Reading a minibinder's interface with glucokinase

The binder covers a patch of glucokinase from Bacilli made of an exposed strand edge, the helices flanking it and nearby loops. The strand offers backbone hydrogen bonds, while the helices present many nonpolar side chains. All structures and binding changes here are computed predictions, unconfirmed by measurement.

Target sequence: MNLGWREPYPLKDLLEVETSLPAVIDNDANCAALGEMWKGAGNGAKDLVCVTLGTGVGGGVITNGDIVHGVSGAAGEIGHITSMAEGGAPCNCGKTGCLETIASATGIVRIATEALNEGTPAGELAAVYKETGYVTAKDVFDSGKRNDQLALKVIDSVALHLGIALANIANTLNPEKIVLGGGVSKAGNVLLDPIKAQFLRNSFPRVAQSTEISIATLGNDAGVIGAAWLVKNKIAQA

Starting minibinder, 70 residues: MSDDDEYVVIRVPKAALNHTYTMATPEYDGYLAIRMEDDDGNVTYYVFDNAVKRVEVDEDDEAFRLRIFK

Predicted complex (target, then binder):
């Protein structure tokens, strides 16, 4: 973070020395963005933001067909945009109120659990919680699809913060597309529709008319597909 | 097809790593990669030139062993 993105072991250098061949390295969020650009939901777009909604929130920013790494390799760390200026949950990054603490699977579970511990909740999600002692993000979305009111309230809260964050990103970059990936993006329209509503409400009108939100199509393959793109373009440019 | 395909061996000691890692060798359309994931879920891809034909990863209690075939 401080001096750019760092590999966990100097494996790239060792690979290049031992094989006498070039190797390319990037993180999964950037690789997923490149994959979606090339073979996925970005199809043809050269200006896009890929948002990966999993246990955390990752982002990859592409302008003019290339990943934006930033001066320290930290471009696209959108999960650490502050969503709650005061009173937010602690984040592993050391801040409080990061988008990641809300719009991730972990954040959704926390918010749902807090709501389930209040009063005398009823409905499908409450029944799951009472029986097992916990709920998953999938439980929240499945219950919401069946009109569980507590689940819908949780989903609307998540969609509020995510939609505002996406609007802020789009007001800054005006990409052709914002592509939502990761396990949370599989929630379907129960989550996507309120996200789009909040996005439209909070975007500058020209941005709202020109930036499209869509769902990633490559699933778990996005990363390796993006990794392959890096090699093709590094070799082609040499 | 050459029976004399050369390879290199790279040993990655687990004691040199700051996390518990898993390694996978995914591929797409002939492009080979090593995918390293730490126990916090952080993932890094190492992607090879097309001259690399096969990558094998073996693991014991002390190290990962990478065999990279050119």
């Amino acid at each position: 973070m401080n001096l750019g993105w760092r590999e966990p072991y100097p494996l790239k250098d060792l690979l290049e020395v031992e094989t006498s061949l070039p190797a390319v390295i990037d993180n999964d969020a950037n690789c997923a963005a490149l994959g979606e650009m090339w073979k996925g939901a970005g199809n043809g777009a050269k200006d896009l933001v890929c948002v990966t909604l999993g246990t955390g929130v990752g982002g990859g920013v592409i302008t003019n067909g290339d990943i934006v790494h930033g001066v320290s390799g930290a471009a696209g760390e959108i999960g650490h945009i502050t969503s709650m200026a005061e009173g937010g949950a602690p984040c592993n990054c050391g801040k409080t109120g990061c988008l990641e603490t809300i719009a991730s699977a972990t954040g959704i579970v926390r918010i749902a659990t807090e709501a389930l511990n209040e009063g005398t909740p009823a409905g499908e999600l409450a029944a799951v919680y009472k029986e097992t002692g916990y709920v998953t993000a999938k439980d929240v979305f499945d219950s919401g699809k069946r009109n569980d009111q507590l689940a819908l309230k949780v989903i609307d809260s998540v969609a509020l913060h995510l939609g505002i964050a996406l609007a802020n990103i789009a007001n800054t970059l005006n990409p052709e597309k914002i592509v939502l990936g990761g396990g949370v993006s599989k929630a379907g329209n129960v989550l996507l529709d309120p996200i789009k509503a909040q996005f439209l409400r909070n975007s500058f009108p020209r941005v709202a008319q020109s930036t499209e939100i869509s769902i990633a199509t490559l699933g778990n393959d996005a990363g390796v597909i993006g990794a392959a793109w890096l090699v093709k373009n590094k070799i082609a440019q040499a | 097809m050459s029976d004399d395909d050369e390879y290199v061996v790279i040993r990655v000691p687990k004691a040199a790593l700051n996390h518990t890692y898993t390694m996978a060798t995914p591929e797409y359309d002939g492009y080979l990669a090593i995918r390293m994931e730490d126990d916090d879920g952080n993932v890094t891809y190492y992607v090879f030139d097309n001259a690399v034909k096969r990558v094998e990863v073996d693991e014991d209690d002390e190290a990962f062993r990478l065999r990279i075939f050119k």

The binder's fourth strand pairs with the target's edge, its V43, Y45 and V47 making backbone hydrogen bonds to target D28, D26 and V24. Each mutant is compared with the baseline, the best design so far, and every replacement is in the binder.

Does the mutant with I10->L and K70->R retain, exceed or fall short of the starting design's binding? It is predicted to retain it, so the baseline stays. L10 still touches target L14 and L15 but leaves E18. R70 keeps the hydrogen bond to the backbone of target T19 and the contact with L21, though it no longer rests against T19. These conservative replacements seem to preserve enough of the original chemistry.

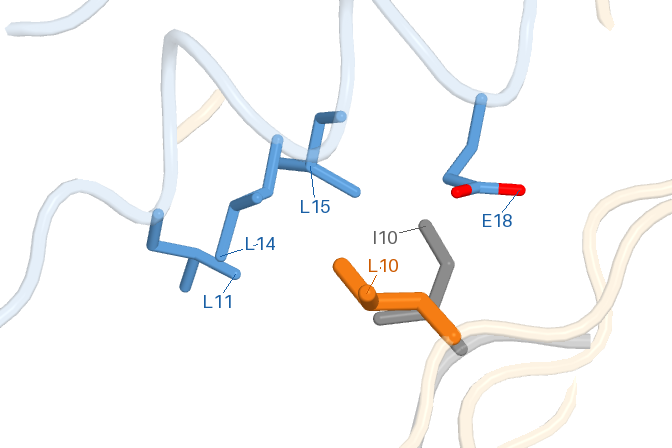
I10->L beside target L11, L14, L15 and E18, with the old side chain gray, the new one orange and target residues blue. Only one of the repeated predictions is pictured each time, with dashes for its possible hydrogen bonds; the text goes by what most predictions agree on, which may be fewer bonds.

Is the effect of F48->L on affinity enhancing, neutral or detrimental? Enhancing, by prediction, and this mutant becomes the baseline. On the fourth strand, both side chains meet target L15, and with leucine present binder I34 reaches L15 too. The smaller nonpolar side chain may let the sheet settle more closely against that helix.

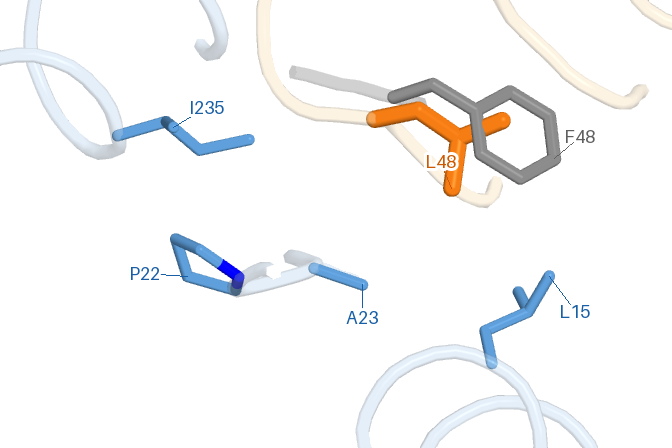
F48->L with target L15, P22, A23 and I235.

Do V8->A and A33->L impair binding? Yes, predicted binding is severely impaired, and neither is kept. On the first strand, A8 still meets target E18 and adds T19. On the third, L33 presses on target A227, which alanine only grazes. Binder P26 and Y28 lose target V224, and Y28 also loses I225. Leucine may displace their loop, but its effect cannot be separated from that of A8.

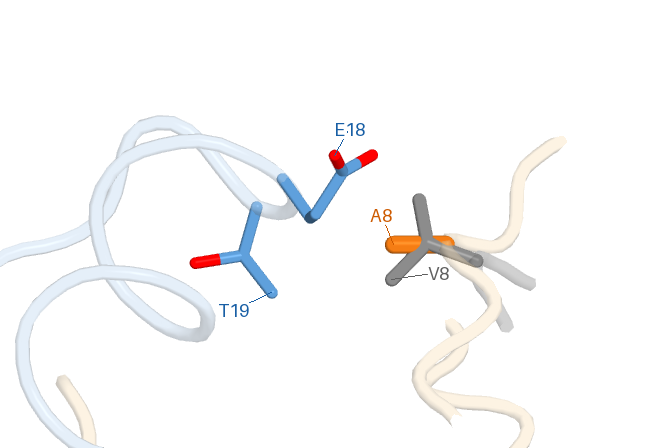
V8->A with target E18 and T19.

Does A33->Q weaken or strengthen binding? Neither; modelled binding is about steady, and the baseline keeps alanine. Glutamine lies against target V224 and A227 and forms a hydrogen bond to the V224 backbone. The cost of taking a polar group out of water may offset these added contacts.

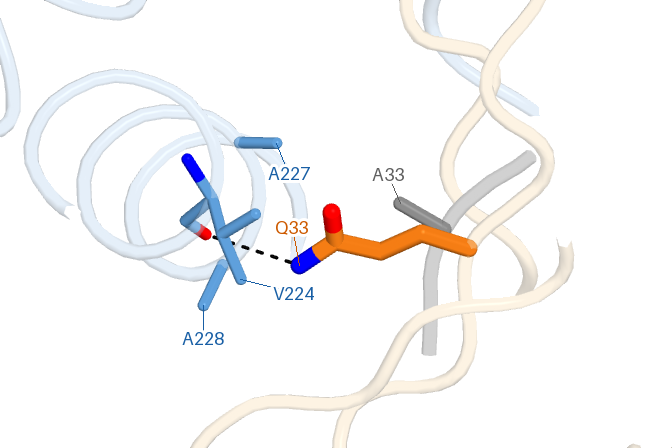
A33->Q with target V224, A227 and A228.

With A16->M, V47->A and I68->A, does binding match, exceed or fall short of the baseline? It is predicted to exceed it, and all three are carried forward. Loop residue 16 meets target Y9 either way. A47 keeps its backbone bond to target V24 and its contacts with A227 and V231, but no longer packs against V24. On the sixth strand, A68 largely withdraws from target T19. A smaller side chain might ease crowding, but the contacts do not explain the gain.

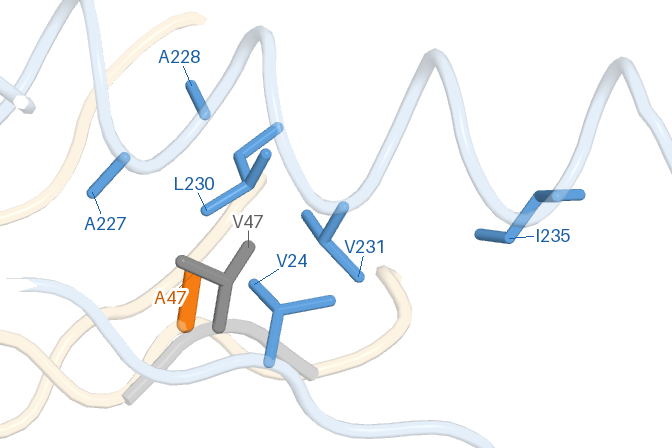
V47->A with target V24, A227, A228, L230, V231 and I235.

Are P26->E, L48->F and D49->G together enhancing, neutral or detrimental? Detrimental to predicted affinity, so the baseline stands. Loop residue 26 still touches target V224. F48 adds target A23, but binder I34 loses target L15. Just past the fourth strand, D49 contacts target L21, P22 and I235 and makes a backbone hydrogen bond with P22, whereas glycine only skims the surface. Its flexibility may loosen the end of the strand pairing.

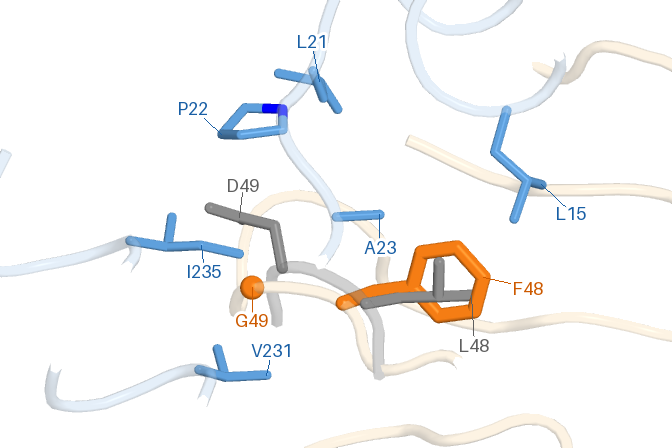
D49->G and L48->F with target L15, L21, P22, A23, V231 and I235.

Do L32->P and A33->Q impair binding? Yes, the prediction is far worse, and the pair is dropped. The mutant cannot be placed reliably on the target, so its contacts are unknown. L32 has no consistent target contact, but it lies in the third strand, where proline would remove a backbone hydrogen-bond donor. Since A33->Q alone is neutral on an earlier baseline, damage to the sheet by proline is the likelier cause.

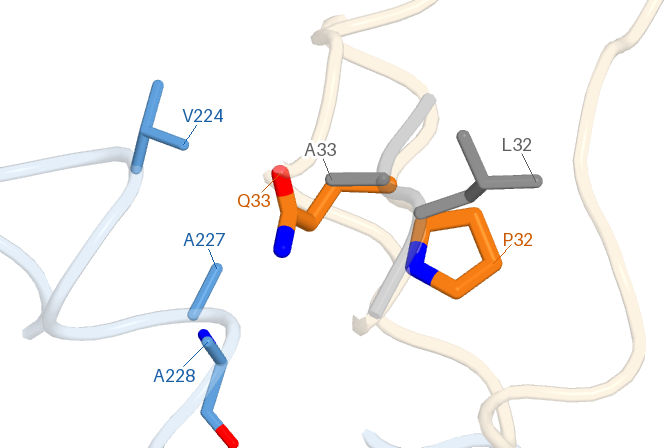
A33->Q and L32->P with target V224, A227 and A228.

Do L48->F, D49->G and A68->V weaken or strengthen binding? They weaken it in the model, and none is kept. V68 regains contact with target T19 and F48 adds A23, but G49 again gives up the backbone bond to P22, and binder A47 loses target V231. Both mutants carrying F48 with G49 fall behind, which suggests that this pair suits the site poorly.

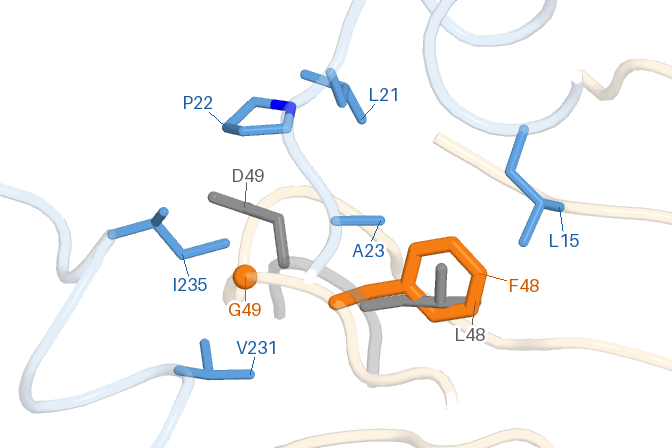
L48->F and D49->G with target L15, L21, P22, A23, V231 and I235.

Does the mutant with A33->Q and A68->I retain, exceed or fall short of baseline binding? It is expected to exceed it and becomes the new baseline. Q33 forms a hydrogen bond to the backbone of target V224, while I68, the starting residue, restores contact with target T19. Binder D29 also gains target W38. Given the earlier neutral result for Q33, the benefit may come from isoleucine, from the combination or from the changed surroundings.

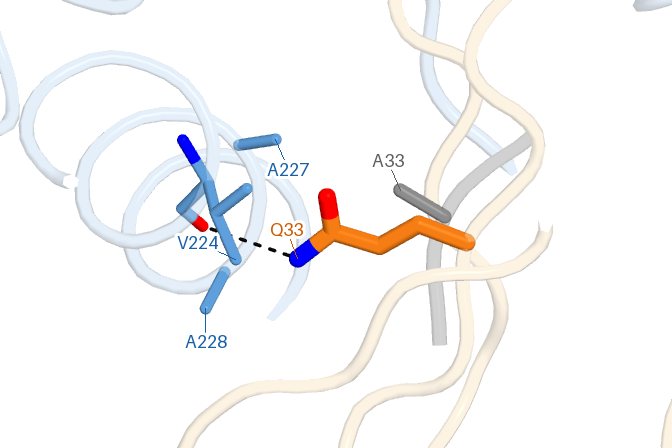
A33->Q with target V224, A227 and A228.

Is M16->A enhancing, neutral or detrimental? Neutral for computed affinity, so M16 stays. In this baseline methionine only brushes target P8, while alanine sits against target Y9. The long side chain appears to add little at this loop position.

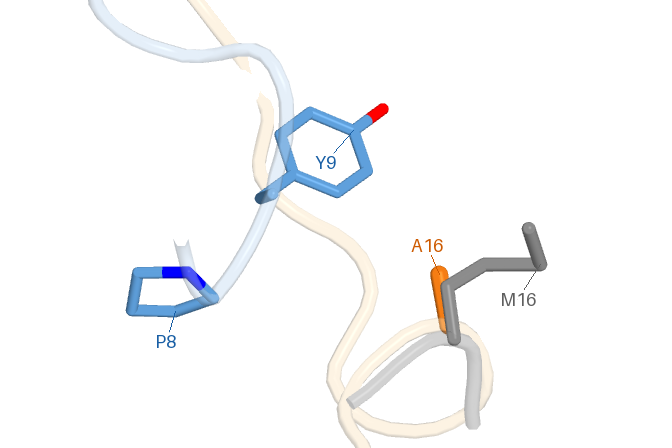
M16->A with target P8 and Y9.

Do Y28->S, T44->W and Y46->F impair binding? Yes, predicted binding drops sharply, and the baseline is unchanged. Y28 spans target W38, V224, I225 and A228, of which serine keeps only V224. F46 retains most contacts of the tyrosine but loses target W5 and, lacking a hydroxyl, the hydrogen bond to E7. W44 extends beyond target I25 to W5, D26 and N27. Losing the tyrosines plausibly hurts, though tryptophan's bulk could also contribute.

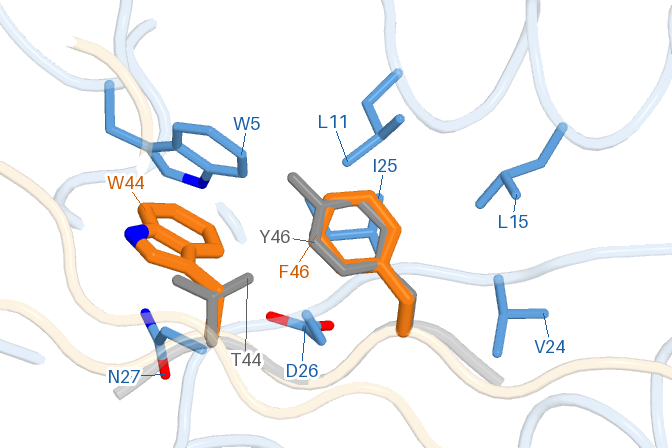
Y46->F and T44->W with target W5, L11, L15, V24, I25, D26 and N27.

Does V52->F weaken or strengthen binding? It greatly weakens predicted binding and is not kept. This loop valine scarcely reaches target L21, whereas phenylalanine lies against it. Elsewhere, however, binder P26 loses target V224, and binder Y28 loses target W38 and A228. The large ring may tilt the binder, gaining a local contact at the expense of another loop.

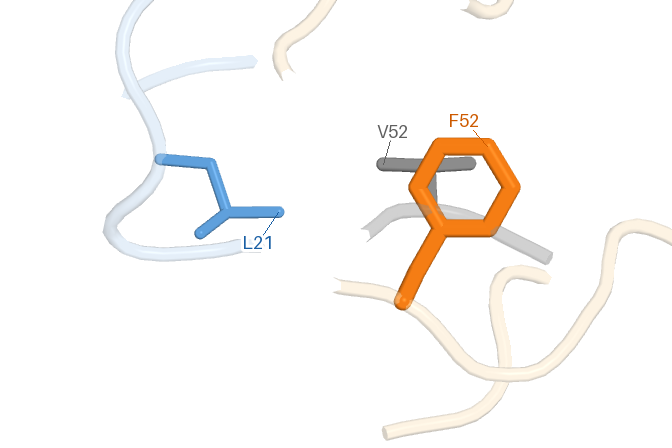
V52->F with target L21.

With V8->N, Q33->W and T44->N, does binding match, exceed or fall short of the baseline? It falls far short in the prediction, and all three are set aside. N8 adds a hydrogen bond to the backbone of target E18, and N44 keeps target I25. W33 gains target A227 but forfeits the hydrogen bond to V224. Binder P26 and Y28 both leave V224, and Y28 leaves target W38, so the bulky indole may be crowding out their loop.

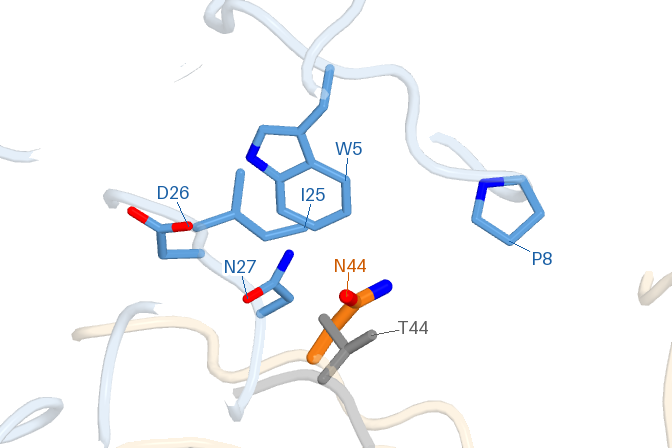
T44->N with target W5, P8, I25, D26 and N27.

Are Y45->I, D49->M and L66->I enhancing, neutral or detrimental? Strongly detrimental to modelled affinity, so the baseline holds. I45 keeps the backbone bond to target D26 and the contact with C31, but loses the tyrosine's reach to D28, G223, V224 and A227. M49 meets target I235 and A236 while giving up L21 and P22, backbone bond included. I66 loses steady contact with target L11. Any of these losses could contribute.

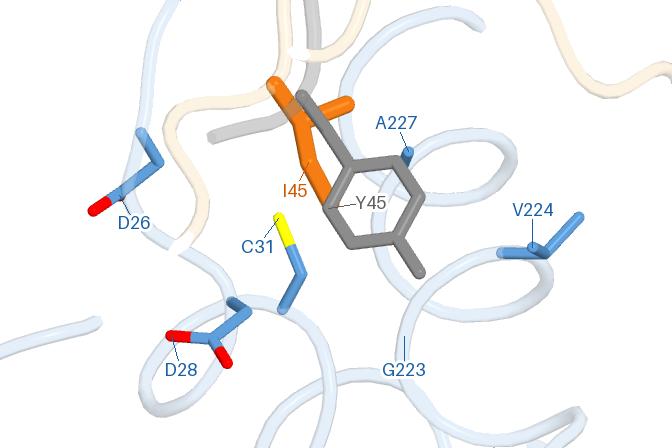
Y45->I with target D26, D28, C31, G223, V224 and A227.

Do N18->P and Y46->P impair binding? Yes, by a large predicted margin, and neither is adopted. Loop residue N18 touches target R6, while P18 only grazes P8. P46 keeps target I25 but loses W5, L11, K12, L15 and the hydrogen bond to E7. Besides removing the aromatic ring, proline probably distorts the strand that pairs with the target.

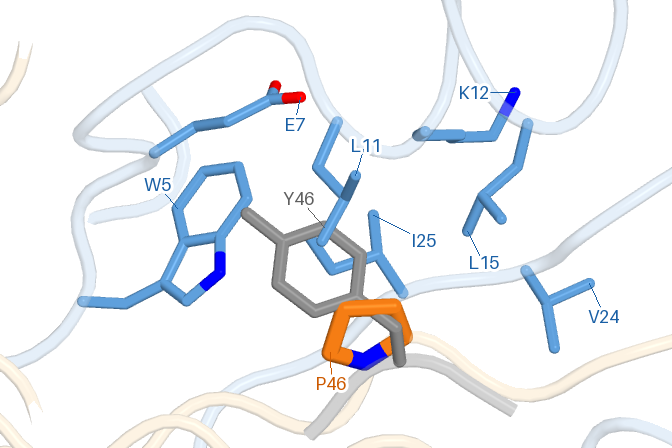
Y46->P with target W5, E7, L11, K12, L15, V24 and I25.

Do I10->M and I34->V weaken or strengthen binding? They are predicted to weaken it greatly, and both isoleucines stay. In the baseline, I10 lies against target L14, L15 and E18, and I34 also meets L15. No dependable bound arrangement emerges for the mutant, so new contacts cannot explain the result. These mild-looking replacements may upset the fit around L15 or the binder's own packing.

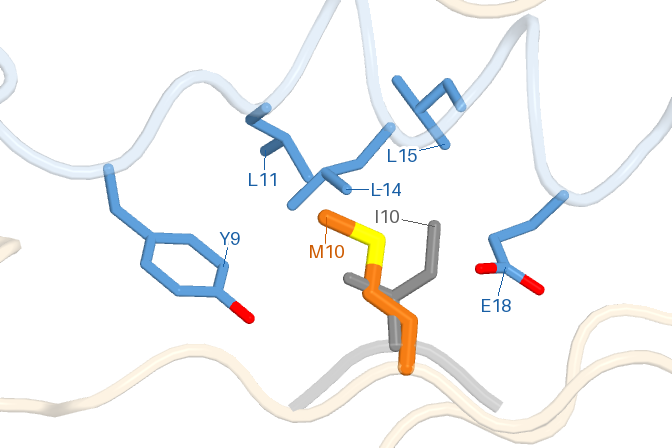
I10->M, laid onto the baseline's pose, with target Y9, L11, L14, L15 and E18.

The best design overall carries A16->M, A33->Q, V47->A and F48->L. Its predicted binding is far better than that of the start, and its interface is modelled with confidence.

Final sequence: MSDDDEYVVIRVPKAMLNHTYTMATPEYDGYLQIRMEDDDGNVTYYALDNAVKRVEVDEDDEAFRLRIFK

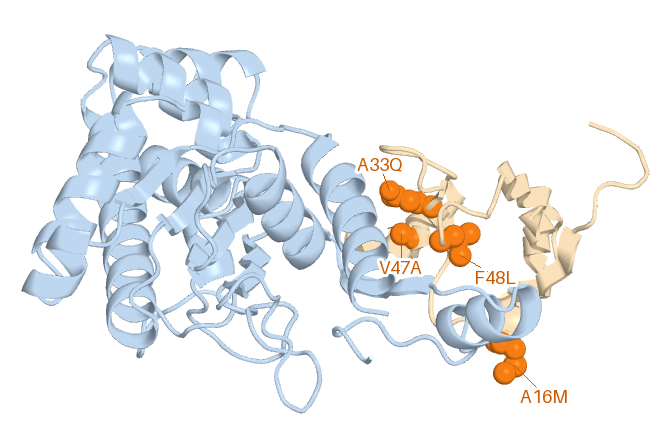
The whole final complex, with the target pale blue, the binder pale orange and side chains that differ from the start as orange spheres.

The predictions favor a binder whose fourth strand pairs with target V24, D26 and D28, with binder D49 extending the backbone bonds to target P22. Tyrosines appear to carry much of the interface, although each is changed only alongside other residues. Binder Y45 reaches target C31, V224 and A227, binder Y46 covers target L11 and L15 while bonding to E7, and binder Y28 bridges target W38 and V224.

Around target L15, the favored binder side chains are aliphatic: leucine over phenylalanine at 48, and isoleucine at 10 and 34. A small alanine at 47, a hydrogen-bonding glutamine at 33 and isoleucine at 68 each belong to a favored combination, while 16 accepts alanine or methionine.

The predictions disfavor phenylalanine at 52, as well as combinations that put proline in a strand, leucine or tryptophan at 33, or glycine or methionine at 49. They also caution against added bulk that gains a local contact while the loop carrying binder P26 and Y28 loses its hold on the target.